Mutations in an antibody Fv directed against a VbhA antitoxin

The target was the antitoxin VbhA domain-containing protein from Dyella: MIDEKEKLERHRAVANAIATVRLEGLSVDPVTTEDLNRHARGEIELDAVLRHLRERIAAGAFRDPSTAP

The starting antibody Fv, numbered sequentially along each chain, was: VH: QVQLVQSGGEVKKPGASVKVSCKASGYNLDNITISWVRQAPGQGLEWMGWIHFNNGLINYEQKFQGRVTMTTDTSTGTAYMELRSLTSDDTAVYYCARLVAGESEDDWITGLDVWGQGTTVTVSS VL: DIQLTQSPDSLAVSLGERATINCKSSQSIYDSEFQKNRLAWYQQKPGQPPKLLIYWASTRASGVPDRFSGSGSGTDFTLTISSLQAEDVAVYYCQQNQGGTRTFGGGTKVDIK

Predicted structure:
């Protein structure tokens, strides 16, 4: 169980991550969106959400095909 | 009040590495992304990638993938960019610049609004 | 990659006259989620870092004089300086950030005639 202060901090971190991705011109895919929603509900830890996101960015999941090698 | 202050200029030999620092002051680091942009003498601007201060998200431009490492130290508010295996083509002024996501989309600035003063890196054979 | 082509490479304009700089992208930079074009304009004076002038193609950044305006859509964009001042002598760059990359145009040098 997480306390109210930690819940707020998690929500802000999730919101900032989404906003950053969108602002930088990347598209957040449905899998990542669901992970972020699950985090906001306390179902998974932020570290797991961010690890999955890093892995998907590294795999090219968010890149516009026109910018690939 | 928001400032990005970069480390001083460096002279390197081909094959060496350089690590440039960019200290952020005057604001909350939770929603700050730092982009690195370079400019060769007499040339235009070239984006190298960005790093988010807190969450570890990084996106490198493909040209630099494998040669660049971007890191942050949140305790000092400092971002770093390391470029390895330098050649004379890497001679440039290296800038850090921030992107800030506001809470309202109407206030989002989709451009780099604060820039560091630049760090000149000279690679000479 | 999305390439940006600026024209002209340089121009000379008399004080008080209009300066027009064009930027053409190799493909659309319209973002359907935001319903806006991902195009920014920067001013760079000798020995200084770039300064943001315009973002979202037509929105003026804070503190930028209203003689600077941006227009265009899709692939064709324009920066207009309605009445050139001495302090406007600089190189101007367009920049796009669609699809996970950020690229800059080659720059346009503006001088006083």
């Amino acid at each position: 169980m997480i306390d109210e202060k930690e819940k707020l901090e998690r929500h802000r971190a999730v919101a900032n991550a989404i906003a950053t991705v969108r602002l930088e011109g990347l598209s957040v895919d449905p899998v990542t969106t669901e992970d972020l929603n699950r985090h906001a509900r306390g179902e998974i830890e932020l570290d797991a959400v961010l690890r999955h996101l890093r892995e998907r960015i590294a795999a090219g999941a968010f890149r516009d095909p026109s910018t690939a090698p | 009040q928001v400032q990005l202050v970069q480390s001083g200029g460096e002279v390197k030999k081909p094959g060496a590495s350089v690590k440039v620092s960019c200290k952020a002051s005057g604001y909350n680091l939770d929603n700050i992304t730092i982009s690195w942009v370079r400019q060769a003498p007499g040339q235009g601007l070239e984006w190298m990638g960005w790093i988010h201060f807190n969450n570890g998200l990084i996106n490198y431009e493909q040209k630099f993938q494998g040669r660049v490492t971007m890191t942050t130290d949140t305790s000092t508010g400092t971002a770093y960019m390391e470029l390895r295996s330098l050649t004379s083509d890497d001679t440039a002024v290296y800038y850090c610049a921030r992107l800030v996501a506001g809470e309202s989309e109407d206030d989002w600035i989709t451009g780099l609004d604060v820039w560091g003063q630049g760090t000149t890196v000279t690679v000479s054979s | 990659d999305i390439q940006l082509t600026q024209s002209p490479d340089s121009l000379a304009v008399s004080l008080g006259e209009r300066a027009t700089i064009n930027c053409k992208s190799s493909q659309s930079i319209y973002d359907s989620e935001f319903q806006k074009n991902r195009l920014a304009w920067y001013q760079q004076k000798p020995g200084q870092p770039p300064k943001l002038l315009i973002y979202w193609a037509s929105t003026r950044a804070s503190g930028v004089p209203d003689r600077f305006s941006g227009s265009g859509s899709g692939t064709d964009f324009t920066l207009t300086i309605s009445s050139l001042q001495a302090e406007d002598v600089a190189v101007y760059y367009c920049q796009q950030n669609q699809g996970g990359t950020r690229t800059f145009g080659g720059g346009t040098k503006v001088d006083i005639k």

All structures and binding outcomes were computed predictions, and none was tested by experiment.

The first candidate combined heavy-chain Leu57Trp and Thr110Ile with light-chain Gln98Tyr, and predicted binding stayed level with the starting design, which was retained. In CDR-H2, Leu57 had rested against target Leu53, whereas the larger tryptophan lay against target Ala17 and Val21, apparently trading one hydrophobic contact for another. Ile110 met target Leu23 as the threonine had, and Tyr98 made no lasting contact.

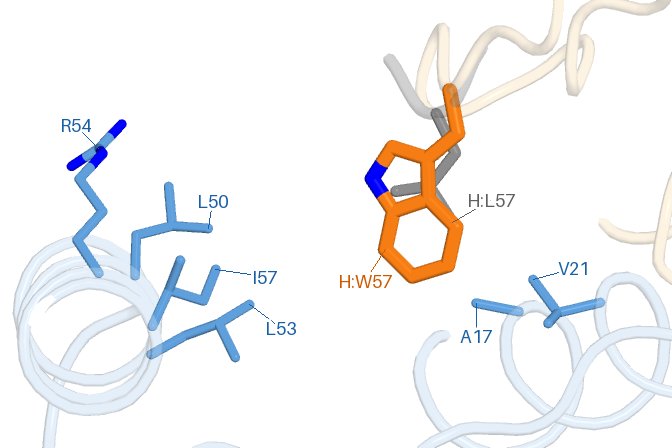
Heavy-chain Leu57Trp near target Ala17, Val21 and Leu53, with the old side chain gray, the new one orange and target residues blue. Each close-up shows one of several predicted models, with close polar atoms joined by dashes; the text goes by what most predictions agree on, which may be fewer bonds.

With heavy-chain Leu57Pro and Val100Ile and light-chain Phe34Asp, the antibody was predicted to bind more loosely. It could not be placed reliably on the target, so only the old contacts offered clues. Proline may have distorted CDR-H2 where Leu57 had met target Leu53, and aspartate removed the CDR-L1 ring that had lain against target Arg22.

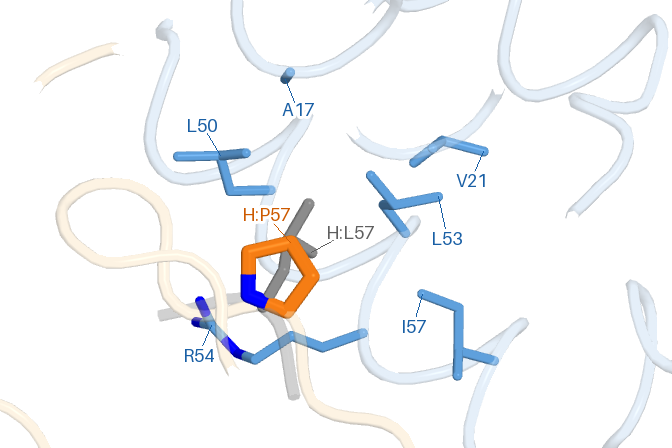
Heavy-chain Leu57Pro, superimposed on the earlier pose, near target Val21 and Leu53.

Once heavy-chain Ser35Asp, Ala101Val and Trp108Tyr were made, the modelled interaction was undermined, and no dependable arrangement emerged. Ser35 had grazed target Glu24, so aspartate may have brought like charges together. In CDR-H3, Ala101 had contacted target Ala19, and Trp108 had covered target Ala19, Arg22 and Leu23; resizing either could also have disturbed the fit.

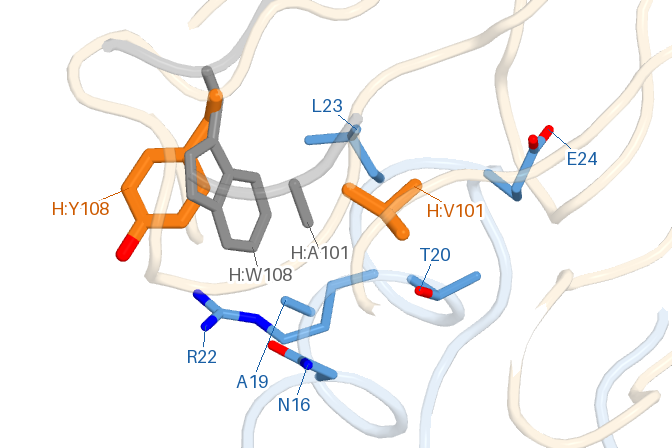
Heavy-chain Ala101Val and Trp108Tyr, superimposed on the earlier pose, near target Ala19, Arg22 and Leu23.

When light-chain Phe34Tyr, Gly99Ser and Thr101Asn were introduced, predicted binding stayed about the same, and the mutations were set aside. Tyr34 kept an aromatic ring against target Arg22. In CDR-L3, Ser99 preserved the main-chain hydrogen bond to target Gly25, and Asn101, like the threonine, only brushed target Arg63.

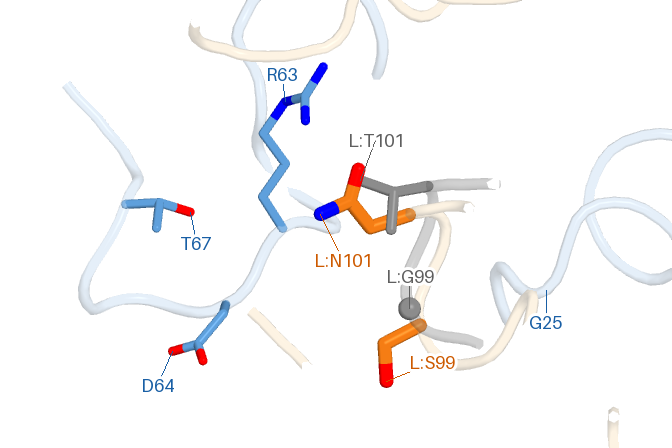
Light-chain Gly99Ser and Thr101Asn near target Gly25 and Arg63.

The next candidate carried heavy-chain Asn55Val, Leu57Met and Trp108Tyr, and it outperformed the starting design in predicted binding. The antibody shifted on the target, and position 55 exchanged a backbone hydrogen bond to target Arg54 for nonpolar contact with target Ala17. Met57 left target Leu53 and lightly touched a patch including Val21, Val28 and Leu36, while Tyr108 retained only target Leu23 among the tryptophan's partners. Heavy-chain His52 also gained contact with target Ala17, and heavy-chain Asn31 and Ala101 with target Thr20. A more hydrophobic CDR-H2 plausibly suited this surface, although no mutation was tested alone. All three were carried forward in the best design so far.

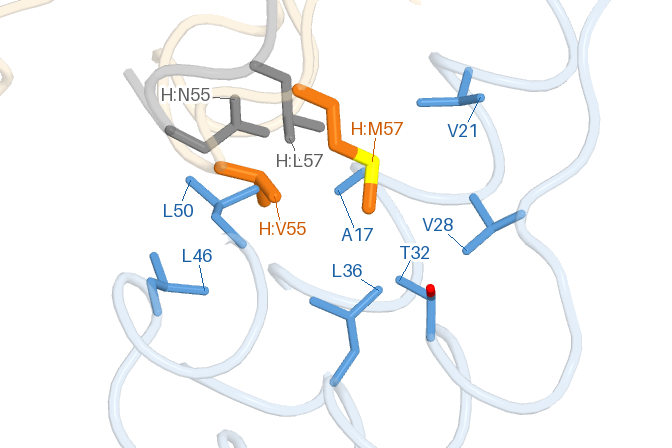
Heavy-chain Leu57Met and Asn55Val near target Ala17, Val21, Val28 and Leu36.

The candidate with heavy-chain Ile32Phe and Thr33His and light-chain Gly100Arg, set against that design, was a far weaker predicted binder, with no trustworthy placement. Thr33 in CDR-H1 had hydrogen-bonded to target Glu24, Gly100 had bonded to the backbone of target Glu24 and Gly25, and Ile32 had skimmed target Thr20. Larger side chains may have crowded this closely fitted helix end.

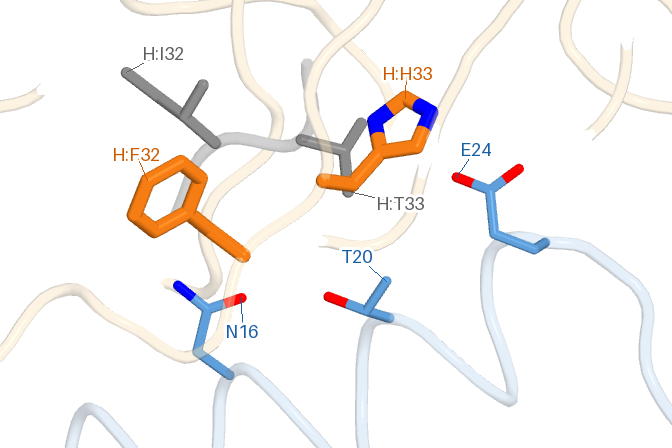
Heavy-chain Thr33His and Ile32Phe near target Asn16, Thr20 and Glu24.

When heavy-chain Asp30Asn, Leu99Pro and Tyr108Phe were applied, predicted binding went down. Asn30 lost the aspartate's contact with target Ala13, and Pro99 kept target Leu23 but no longer reached Glu24. Phe108 extended from target Leu23 to Ala19 and Arg22, yet the contacts of heavy-chain Ala101 with target Thr20 and heavy-chain Thr110 with target Leu23 disappeared, suggesting a less favorable seating of CDR-H3.

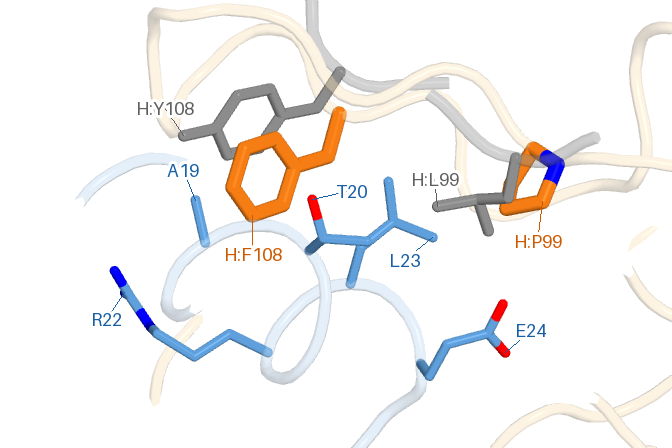
Heavy-chain Tyr108Phe and Leu99Pro near target Ala19, Leu23 and Glu24.

With light-chain Arg38Tyr, Asn97Gln and Gly99Glu, the antibody was expected to bind much more loosely, and its position was uncertain. Arg38 had hydrogen-bonded to the backbone of target Arg22 and Leu23, and Asn97 to that of Leu23. Carbonyls exposed at a helix end favor well-placed donors, which the replacements may have failed to supply. Glu99 also added bulk and charge where glycine had brushed target Gly25 and Leu26.

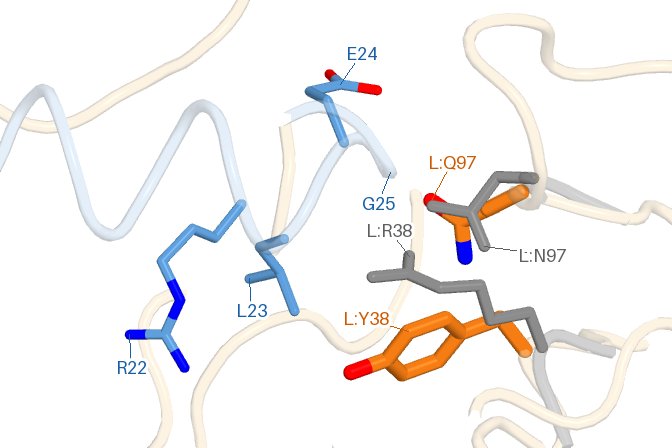
Light-chain Arg38Tyr and Asn97Gln, superimposed on the earlier pose, near target Arg22 and Leu23.

Once heavy-chain Leu99Tyr and Thr110Asn and light-chain Arg38Leu were made, the predicted interaction was severely undermined, leaving no reliable complex. The side chain of Leu38 could not replace the arginine's hydrogen bonds to the target backbone. Leu99 and Thr110 had both adjoined target Leu23, where a bulkier tyrosine and a more polar asparagine may have fitted poorly.

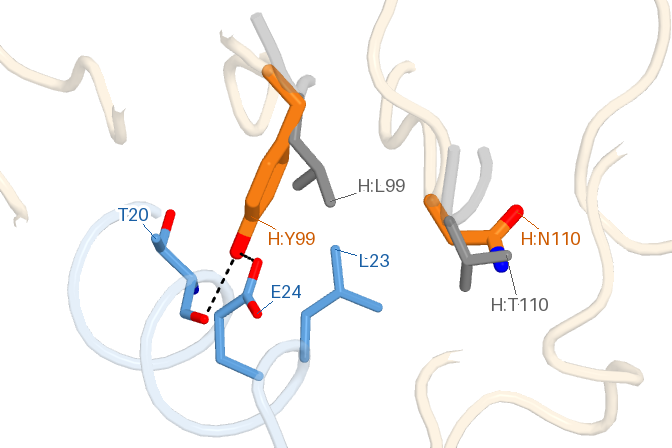
Heavy-chain Leu99Tyr and Thr110Asn near target Thr20, Leu23 and Glu24.

Introducing heavy-chain Asn59His and Tyr108Phe with light-chain Asn97Lys weakened predicted binding greatly. Lys97 exchanged the hydrogen bond to the backbone of target Leu23 for one to that of Glu24, with which it also formed a salt bridge. His59 remained peripheral near target Leu26, and Phe108 stayed on target Leu23, although heavy-chain Thr110 lost contact there. These contacts did not readily explain so large a decline.

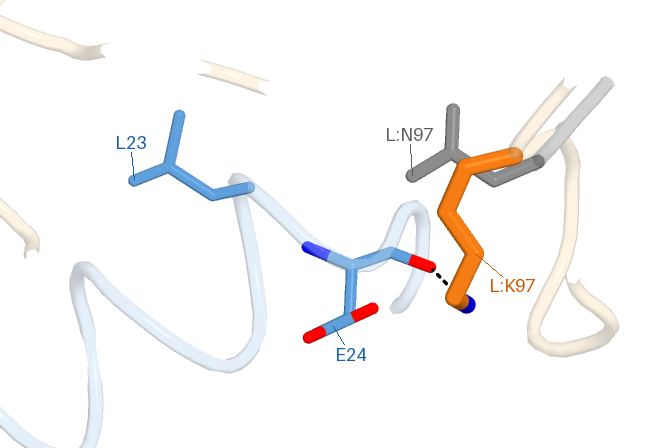
Light-chain Asn97Lys near target Leu23 and Glu24.

A candidate carrying light-chain Phe34Leu, Arg38Ile and Gly100Leu fell far short of the best design so far in predicted binding, and its orientation was unresolved. It lacked both the ring against target Arg22 and the arginine that had bonded to the target backbone. Leucine at position 100 may also have hindered the close main-chain approach to target Glu24 and Gly25.

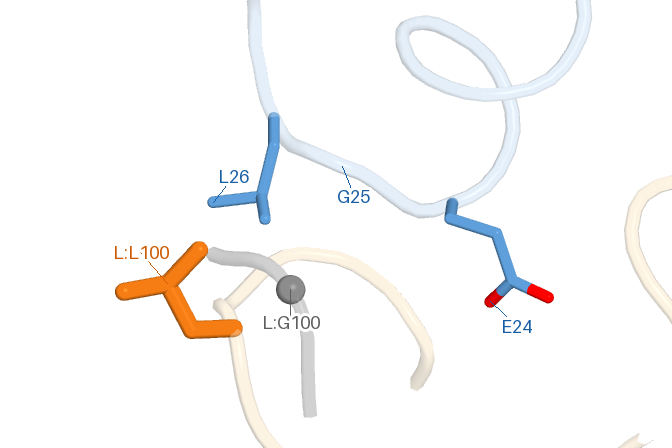
Light-chain Gly100Leu, superimposed on the earlier pose, near target Glu24, Gly25 and Leu26.

The candidate with heavy-chain Asn31Lys and Gly56Lys and light-chain Gly100Asn was a much weaker predicted binder and could not be positioned with confidence. Asn31 had engaged target Asn16 and Thr20, and Gly56 had grazed target Leu50, so the lysines may have intruded there. Arginine, leucine and asparagine at light-chain position 100 had all accompanied large losses, suggesting that bonding to target Glu24 and Gly25 relied on glycine's small size or flexibility, though other mutations were always present.

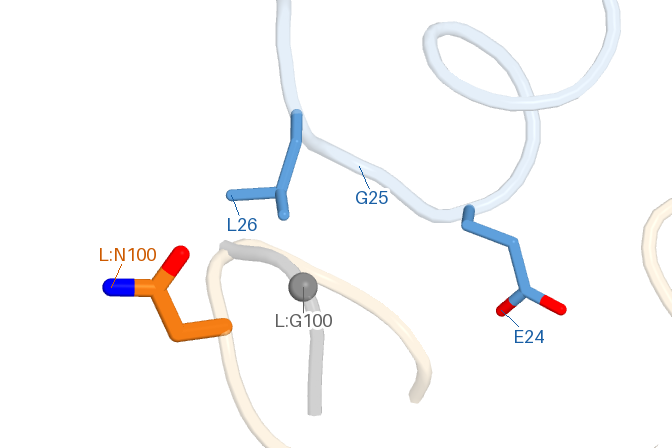
Light-chain Gly100Asn, superimposed on the earlier pose, near target Glu24, Gly25 and Leu26.

When heavy-chain Leu99Pro and light-chain Ile29Val and Gly99Asn were applied, computed binding went down. Light-chain Asn99 gained a main-chain hydrogen bond to target Gly25, and position 29 still made no steady contact. Heavy-chain Pro99 again lost target Glu24, while heavy-chain Ala101 left target Thr20 and heavy-chain Glu105 lost its salt bridge to target Arg22. Both candidates with this proline were thus consistent with a disturbed CDR-H3.

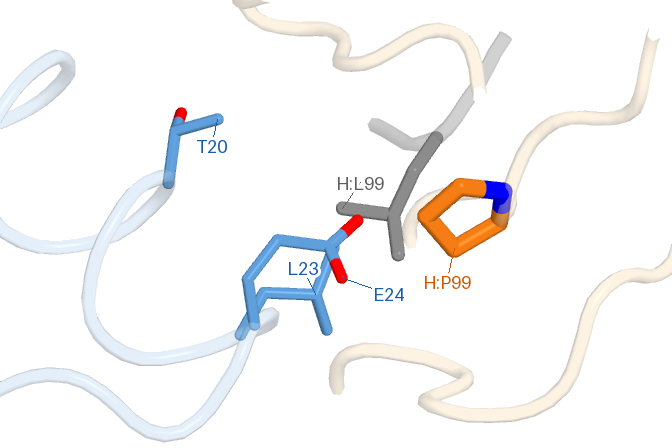
Heavy-chain Leu99Pro near target Thr20, Leu23 and Glu24.

With heavy-chain Gly56Asp, Tyr108Phe and Ile109Lys, the antibody was predicted to bind more loosely. The new charges formed no salt bridges with the target: position 56 now grazed target Arg54 instead of Leu50, and position 109 still only brushed target Leu23. Phe108 gained target Ala19 and heavy-chain Met57 gained target Val21. These gains may have been outweighed as heavy-chain His52 and Val55 left target Ala17 and heavy-chain Thr110 left target Leu23.

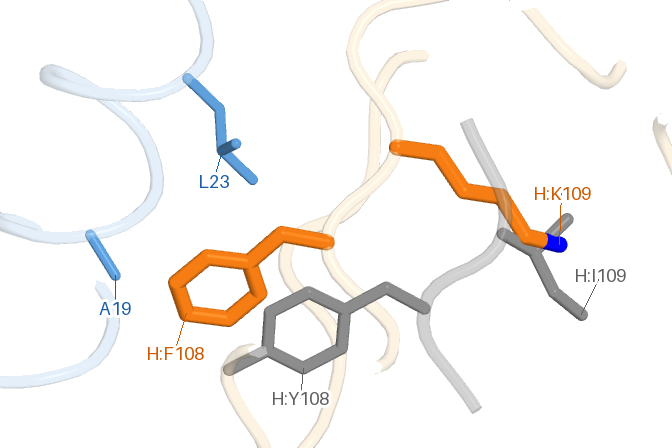
Heavy-chain Tyr108Phe and Ile109Lys near target Ala19 and Leu23.

Once heavy-chain Asn31Gly, Phe53Leu and Val55Leu were made, the predicted interaction was greatly strengthened, and all three mutations were kept. The longer Leu55 retained target Ala17 and also reached Leu36. Gly31 gave up the asparagine's contacts with target Asn16 and Thr20 for a light touch, and heavy-chain position 53 made no lasting contact before or after. Heavy-chain His52 now hydrogen-bonded to target Thr20, rather than resting on it, and to the backbone of target Ala17, while heavy-chain Leu99 gained contact with target Thr20. Fuller hydrophobic packing and a smaller residue in CDR-H1 may together have improved the fit against the helix.

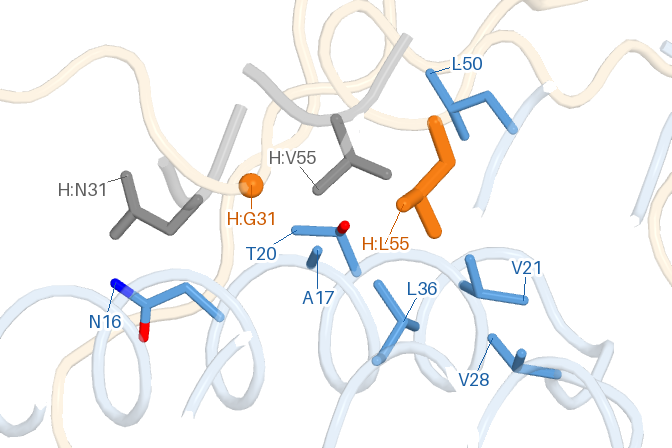
Heavy-chain Val55Leu and Asn31Gly near target Asn16, Ala17, Thr20 and Leu36.

This candidate was the best overall, with predicted binding far better than at the start and an interface modelled with moderate confidence. It differed from the starting antibody by heavy-chain Asn31Gly, Phe53Leu, Asn55Leu, Leu57Met and Trp108Tyr, giving the sequence: VH: QVQLVQSGGEVKKPGASVKVSCKASGYNLDGITISWVRQAPGQGLEWMGWIHLNLGMINYEQKFQGRVTMTTDTSTGTAYMELRSLTSDDTAVYYCARLVAGESEDDYITGLDVWGQGTTVTVSS VL: DIQLTQSPDSLAVSLGERATINCKSSQSIYDSEFQKNRLAWYQQKPGQPPKLLIYWASTRASGVPDRFSGSGSGTDFTLTISSLQAEDVAVYYCQQNQGGTRTFGGGTKVDIK

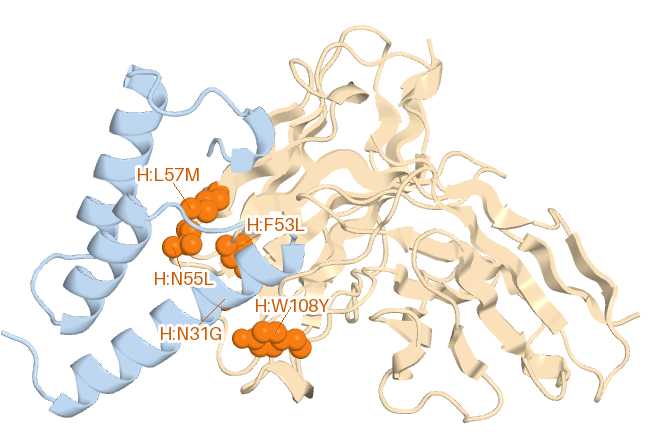
The final complex, with the target pale blue, the antibody pale orange and side chains that differ from the start as orange spheres.

The predictions favored a binder that enclosed the end of the target helix, from Arg22 to Glu24, with well-placed polar groups. Light-chain Arg38 and Asn97 supplied hydrogen bonds to its backbone, and light-chain Gly100 allowed a close main-chain approach. Target Glu24 was matched by heavy-chain Thr33 and the positive light-chain Arg102, and target Arg22 by the acidic heavy-chain Glu105 and light-chain Glu33. Around target Leu23, the favored side chains were leucine at heavy-chain position 99 and aromatic rings at heavy-chain position 108 and light-chain position 34.

On the neighboring nonpolar surface, the predictions favored leucine at heavy-chain position 55 against target Ala17 and Leu36, and methionine at position 57 against target Val21, Val28 and Leu53, with heavy-chain His52 hydrogen-bonding alongside. Although mutations were always tested in groups, the predictions argued against replacing light-chain Arg38, Asn97 or Gly100, placing proline at heavy-chain position 57 or 99, adding charge at heavy-chain position 56, or crowding target Glu24.